Designing a minibinder for a DUF2158 protein

A binder for this site faces a problem of mixed chemistry: hydrophobic side chains on the target's strands lie among acidic residues. Covering nonpolar surface releases water and is usually favorable, but a carboxylate stripped of water needs a polar partner in exchange. The target is a DUF2158 domain-containing protein from Janthinobacterium, and the binder is a 90-residue miniprotein. Every structure and binding outcome here is a computational prediction, with no experimental measurement behind it.

Target sequence: MKQFHEGDIVRVKCGGPAMTVLCIDGDYFPEEENRTAVFCVYEKDQFLFEQAYPECALDIVRYEDA

Starting binder: SIEQLAQQIQQQLEQQLEEIVEEAEENGGELSEPTRQVRAQGFTFTIDANFAQVKAKSPAEARRKRRRRMRRLIRVIVRLILERLAEQQQ

Here is the predicted structure of the unmutated complex.
């Protein structure tokens, strides 16, 4: 079981920018899929982009240091 | 010190993001514009208004989720600003 925590650096398994985990919401997909959503943010050209991903779509890049 | 600077940036961002979150709460989780800007230390960041849109069973839960997202987003922006300032000194 892979666990993500707020502050971790992750990326989409199929490719993409490194992103920071903003929060994790177990209720985002509560009735249909019973999956935990990982909200991720990355910055490009002073725009902060946020997207929710299921845990299975992400790989860890770097765990948050203390 | 770096720690004092980080706290100053955090306070500036908290004031701005708190205003955005309060606006969303007054409008049922909706903002009139798709993006908002926050500014600190001469840097401007554009934020997707979706950070204030939360799925919740109650208004109290929605408020808690928005504020948790706000606090983490502030930490991300503080980190970005500090990195940019360090790059400027190189």

The starting binder uses its second strand and second helix. On the strand, T46 forms backbone hydrogen bonds with target Q46 and L48, while F45 rests against target E43 and Q46. The helix lays V76 on target T20 and V41 and sets I77 against target L48. It also forms salt bridges, from K65 to target D25, R68 to target E6, R72 to target E6 and E64, and R84 to target E43. Each trial edits the parent, meaning the best design so far, and is judged against it. Edits always name binder positions.

Trial 1 is R72G, and the variant's predicted binding outperforms the parent's. On the helix, R72 lies against target E6 and L22 and bridges to target E6 and E64, whereas glycine only grazes L22. Elsewhere, binder K55 gains a hydrogen bond to the backbone of target Y28, and binder R68 settles against target C23. Exposed salt bridges compete with water and are often worth little, and removing the bulky arginine may let the helix seat better. R72G is carried forward.

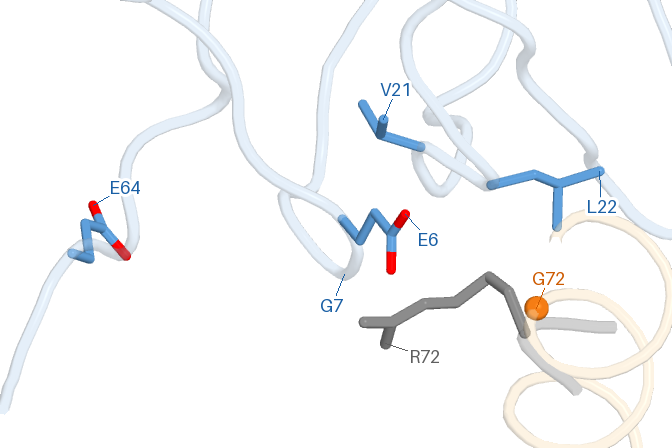
R72G near target E6, L22 and E64, with the old side chain in gray, the new one in orange and target residues in blue. The close-ups each come from a single predicted structure, whose polar contacts are dashed; the description keeps to bonds found in a majority of the models.

Trial 2 is K65N+R79M+L80A, and the modelled complex binds less tightly than the parent's. All three positions are on the helix. Binder K65 gives up its salt bridge to target D25, R79 its hydrogen bond to target T20, and L80 its contact with target E43. New contacts elsewhere, including binder L73 on target V41, apparently fail to compensate. The losses cannot be weighed separately, and the parent stays.

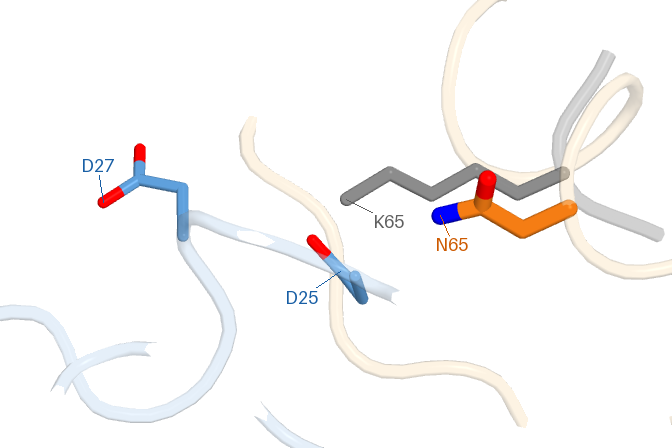
K65N beside target D25 and D27.

Trial 3 is F45Y+R69E+L80Q, which pushes predicted binding downward. On the strand, Y45 keeps the phenylalanine's contacts and adds target L48, while on the helix Q80 still meets target E43. Helix position 69, however, loses both its contact with target F39 and its salt bridge to target E50, and now holds a negative charge near that glutamate. Repulsion is a plausible cause, though it is not tested alone. The edits are dropped.

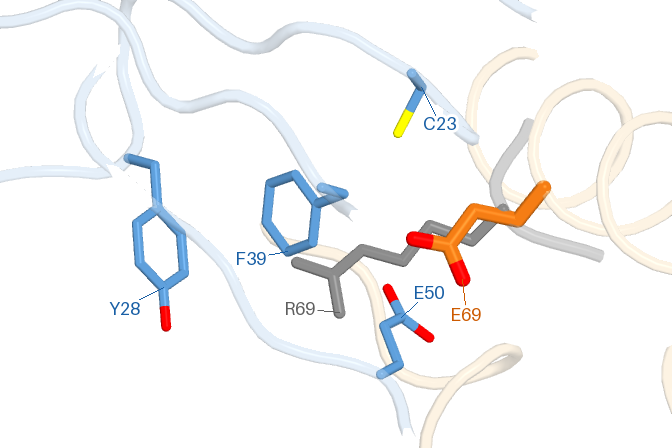
R69E with target C23, Y28, F39 and E50.

Trial 4 is E30R+A49P+R69V, and given these edits the binder is expected to bind the target better. Loop positions 30 and 49 make no lasting contact with the target before or after. At position 69, valine surrenders the salt bridge to target E50 and the contact with target C23, but fits against target F39 and E50. A compact nonpolar group may suit this partly aromatic spot, although the loop edits could also contribute. All three are carried forward.

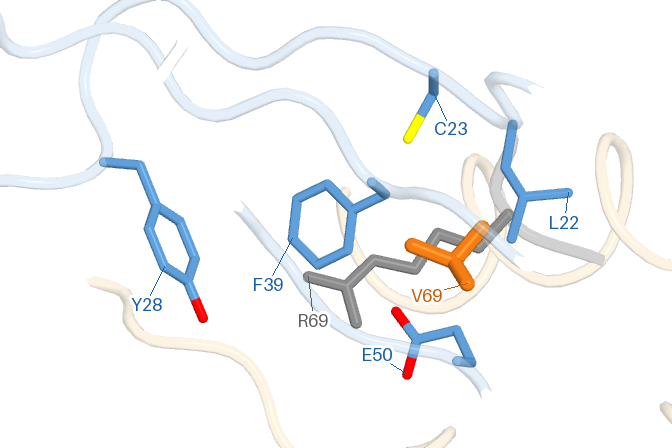
R69V among target L22, C23, Y28, F39 and E50.

Trial 5 is S32N, after which the binder is predicted to hold the target more tightly than the parent does. Neither serine nor asparagine at this loop position touches the target consistently, so the contacts offer no explanation. S32N joins the parent.

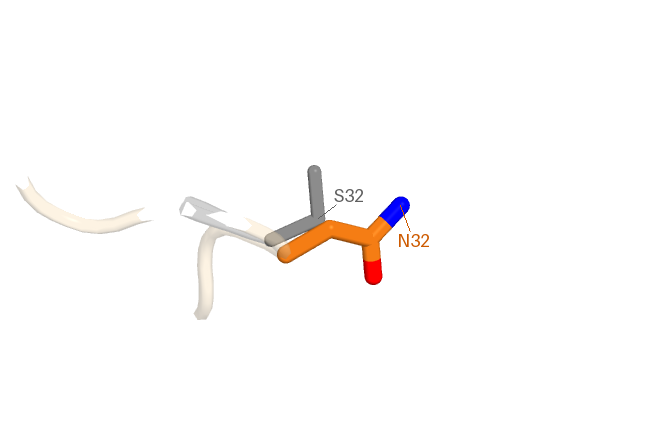
S32N, with no target residue near enough to be drawn.

Trial 6 is D48E, and the variant's computed binding underperforms the parent's. Binder D48, in the loop after the second strand, lies against target F47, whereas the longer glutamate only brushes target L48. Binder N50 and F51 each lose a hydrogen bond to target E50, while binder Q53 gains bonds to target Y28 and A52. Since the charge is unchanged, the likely trouble is that one extra methylene shifts the loop. The aspartate stays.

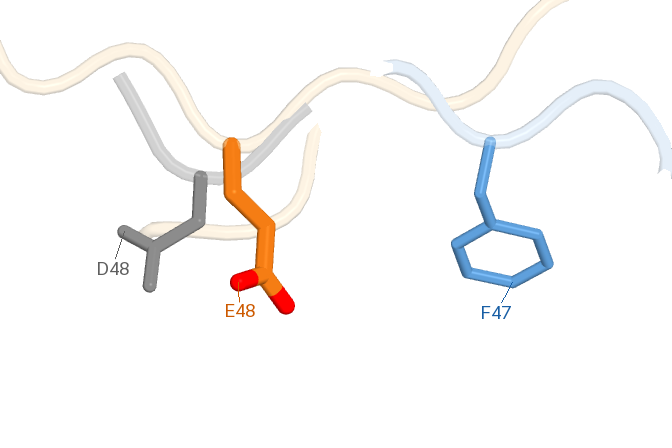
D48E next to target F47.

Trial 7 is V69R, and the complex is predicted to bind less tightly than the parent's. Restoring the helix arginine recovers the salt bridge to target E50 and the contact with target C23. But binder N50 and F51 lose their hydrogen bonds to that same E50, and binder D48 moves in to contact it instead. This reversal isolates position 69 and supports a role for valine in trial 4. Arginine seems to gain its charge pair at the expense of the neighboring loop, and V69 is kept.

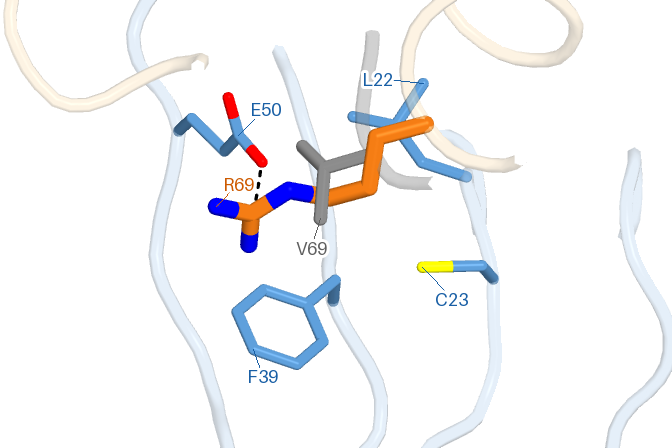
V69R with target L22, C23, F39 and E50.

Trial 8 is T46L+K65E+L73I, which lowers predicted binding. On the strand, L46 preserves the threonine's backbone bonds and its contact with target F47. On the helix, E65 replaces the salt bridge to target D25 with a like-charge encounter, and I73 keeps target L22 but loses target V41. Binder K57 picks up a bridge to target D25, while binder N50 lets go of target E50. The charge reversal is a reasonable suspect, but it is not isolated. The parent is unchanged.

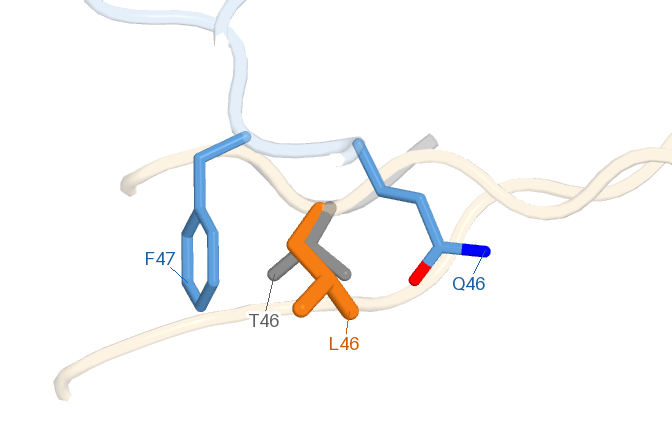
T46L beside target Q46 and F47.

Trial 9 is F45E+V54A+R79E, and with these edits the binder will likely bind the target far worse. The ring of binder F45 covers target E43, Q46 and L48, and glutamate trades that cover for a negative charge near E43. In the loop, A54 no longer reaches target F39, and on the helix E79 loses the hydrogen bond to target T20. Lost nonpolar contact and added repulsion probably compound each other. None of the edits is kept.

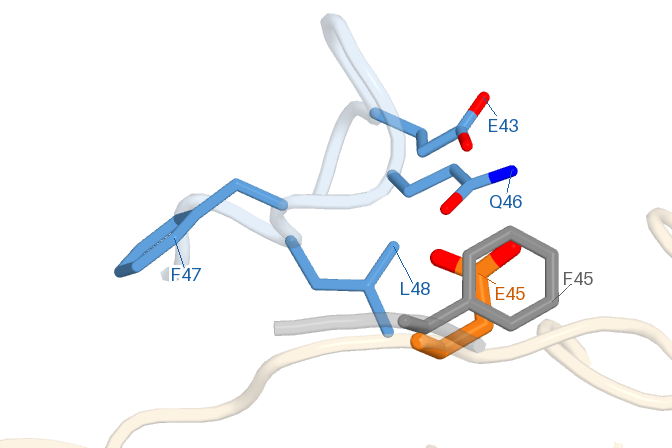
F45E with target E43, Q46, F47 and L48.

Trial 10 is R30P+D48F+L73F, after which the modelled binder holds the target far more loosely than the parent does. Position 30 remains out of contact. F48 exchanges the contact with target F47 for backbone bonding to target L48, and on the helix F73 adds target L48 and E50 to L22 and V41. Yet binder N50 and F51 each lose a bond to target E50, and binder F45 leaves target E43. The new rings may gain contacts by displacing more useful ones. The parent stands.

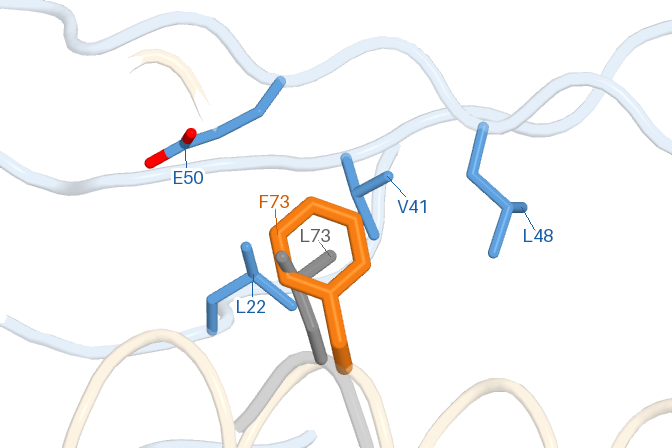
L73F among target L22, V41, L48 and E50.

Trial 11 is R68N+V76W+I77L, and the variant's predicted binding outperforms the parent's. All three edits lie on the helix. V76 reaches target T20, L22 and V41, while tryptophan keeps these, extends to target Y42, E43 and L48, and hydrogen bonds to T20. An indole offers a broad nonpolar face and an NH donor, which suits a hydrophobic patch with a polar rim. L77 keeps the contact with target L48, and N68 largely withdraws from target C23 and loses a bond to the backbone of target I24. Tryptophan is the likeliest contributor, though it is not tested alone. All three edits are carried forward.

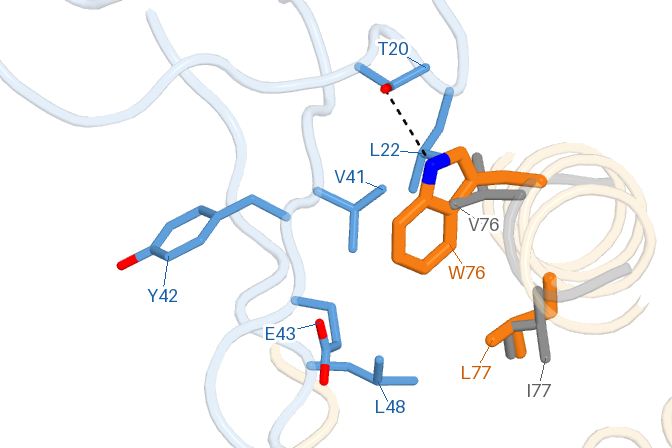
V76W and I77L with target T20, L22, V41, Y42, E43 and L48.

Trial 12 is V54A, and the computed complex binds less tightly than the parent's. Valine in this loop presses on target F39, which alanine hardly reaches. Binder D48 also leaves target F47, and binder N50 loses its bonds to target E50, although binder A52 gains one. The valine appears to help position the loop as well as cover the aromatic ring, and it is retained.

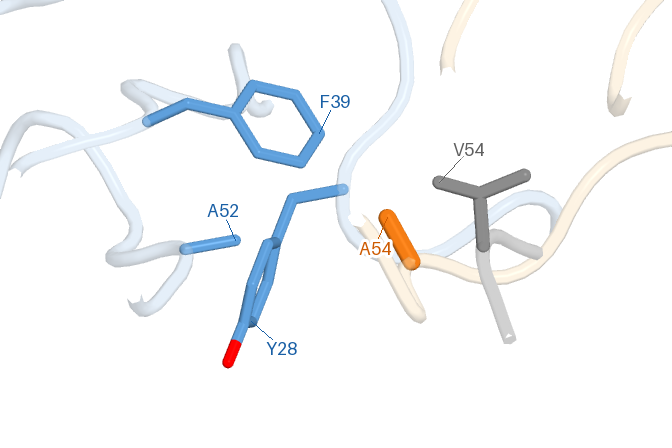
V54A near target Y28, F39 and A52.

Trial 13 is F51Q+V69M+R75M, which pushes predicted binding sharply downward. In the loop, Q51 still touches target E50 and bonds to the backbone of target L48 and E50, but binder N50 loses its own bonds to E50. On the helix, M69 keeps target C23 and F39 but leaves E50, and M75 forfeits a salt bridge to target E6. As with arginine, a long side chain at 69 may unsettle the loop, though either companion edit could be responsible. All are discarded.

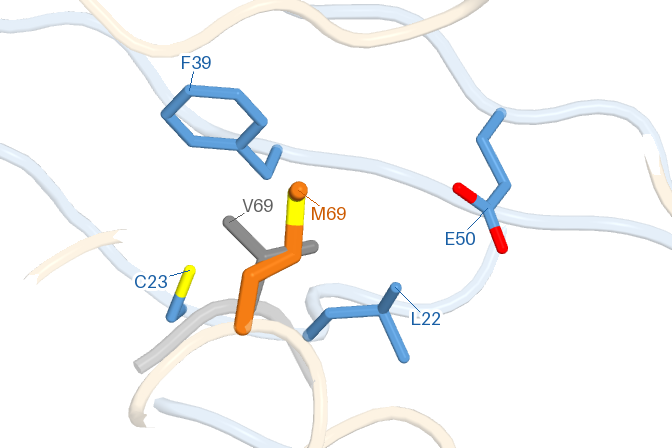
V69M with target L22, C23, F39 and E50.

Trial 14 is V54Y, and given this edit the binder is expected to bind the target worse. Tyrosine keeps the contact with target F39 and adds target Y28, but binder K55 stops resting on Y28, so the ring seems to take its neighbor's place. With alanine also worse, position 54 appears to favor an intermediate size. Valine remains.

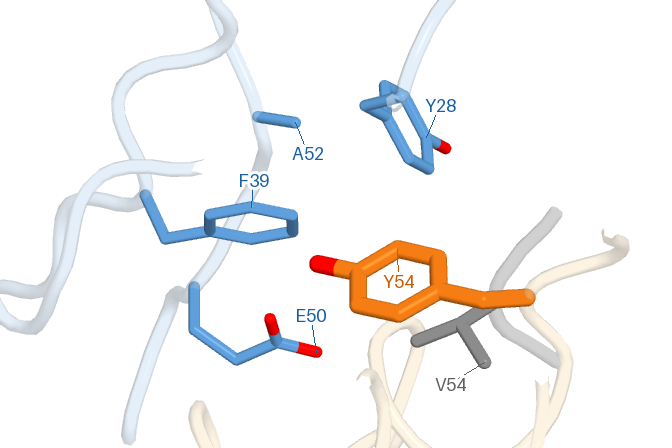
V54Y with target Y28, F39, E50 and A52.

Trial 15 is T46V, after which the binder is predicted to hold the target about as tightly as the parent does. Valine matches threonine's branched shape and keeps both the backbone bonds to target Q46 and L48 and the contact with target F47. The hydroxyl therefore seems dispensable at this strand position. With no gain, the parent keeps T46.

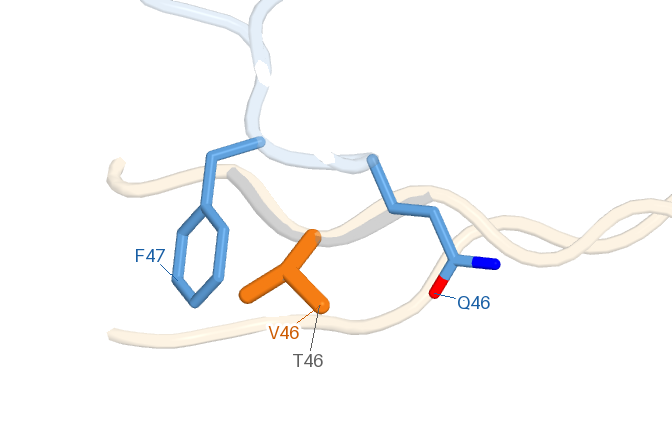
T46V beside target Q46 and F47.

Trial 16 is D48E+L73N+W76A, and the variant's modelled binding falls far short of the parent's. Of the tryptophan's broad footprint, alanine retains only a contact with target T20. N73 stays on target L22 and adds a hydrogen bond to target E50, while E48 again leaves target F47, and binder F51 and V54 lose their hold on the target. Uncovering the hydrophobic patch is probably costly, but D48E is already unfavorable alone in trial 6, so W76A cannot take all the blame. The edits are set aside.

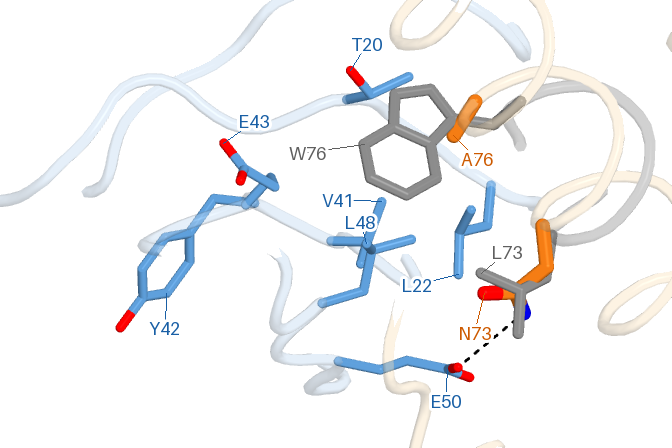
W76A and L73N with target T20, L22, V41, Y42, E43, L48 and E50.

Trial 17 is T46W+E61R+R84Q, and the complex is computed to bind less tightly than the parent's. W46 keeps the strand pairing and adds contact with target Q46. On the helix, R61 removes a like-charge approach to target D27 without forming a steady contact, and Q84 gives up the salt bridge to target E43. Binder D48 and N50 also lose their grip on target F47 and E50. These losses may outweigh the relief of repulsion, and the parent is retained.

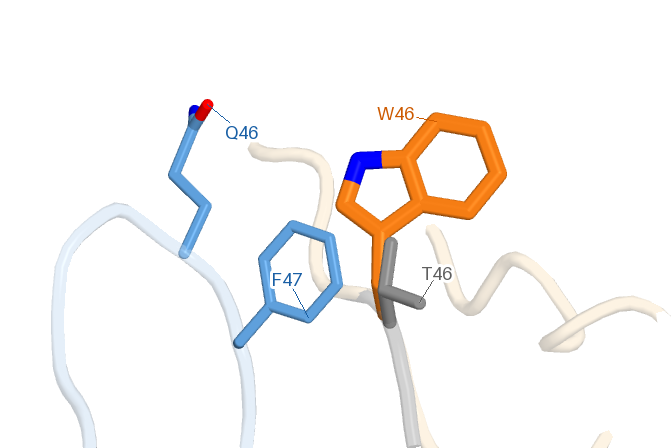
T46W beside target Q46 and F47.

Trial 18 is D48F+N50S+E61V, which drives predicted binding far downward. F48 leaves target F47 and only skims target L48 and E50. S50 still hydrogen bonds to target E50, but no longer through its own backbone. V61 removes the negative charge near target D27, while binder K55 loses its hold on target Y28. A rearranged loop is a plausible cause, with no single edit isolated. These edits are not kept.

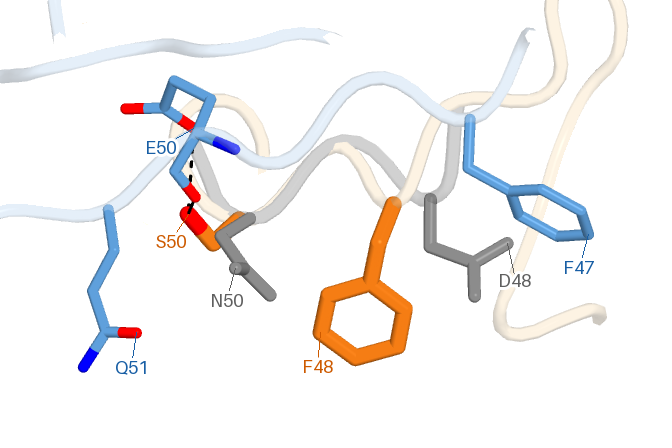
N50S and D48F with target F47, E50 and Q51.

The best design overall is the one from trial 11, carrying E30R+S32N+A49P+R68N+R69V+R72G+V76W+I77L. Its modelled interface is a confident one, and it is predicted to bind far better than the starting binder.

Final binder: SIEQLAQQIQQQLEQQLEEIVEEAEENGGRLNEPTRQVRAQGFTFTIDPNFAQVKAKSPAEARRKRRNVMRGLIRWLVRLILERLAEQQQ

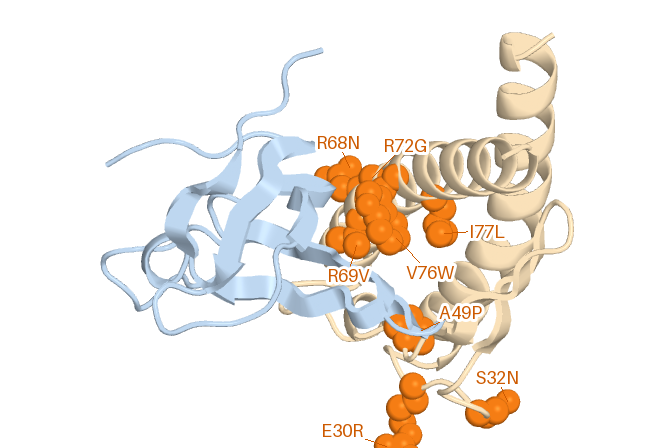
The final complex, with the target in pale blue, the binder in pale orange and side chains that differ from the start as orange spheres.

The predictions favor a binder that pairs its strand with the target's backbone and covers the adjoining hydrophobic surface. Binder position 46 supplies the pairing, with threonine or valine serving about equally, and F45 lays a ring across target E43, Q46 and L48. On the helix, the favored arrangement has a large aromatic at 76 over target T20, L22 and V41, leucines at 73, 77 and 80, compact valine at 69, and glycine rather than arginine at 72. In the loop, it keeps the short aspartate at 48, N50 and F51 bonded to target E50, valine at 54 against target F39, and K55 on target Y28.

Around this core, the best model keeps positive side chains, with K65, R75, R79 and R84 meeting target D25, E6, E64 and E43 respectively, though none is tested alone. The predictions caution against acids at binder positions 45, 65 and 69, which face target carboxylates, and against longer side chains at 48 and 69. They also disfavor gaining a contact or salt bridge at the cost of the loop's hydrogen bonds to target E50, a loss that recurs in many of the designs predicted to bind more weakly.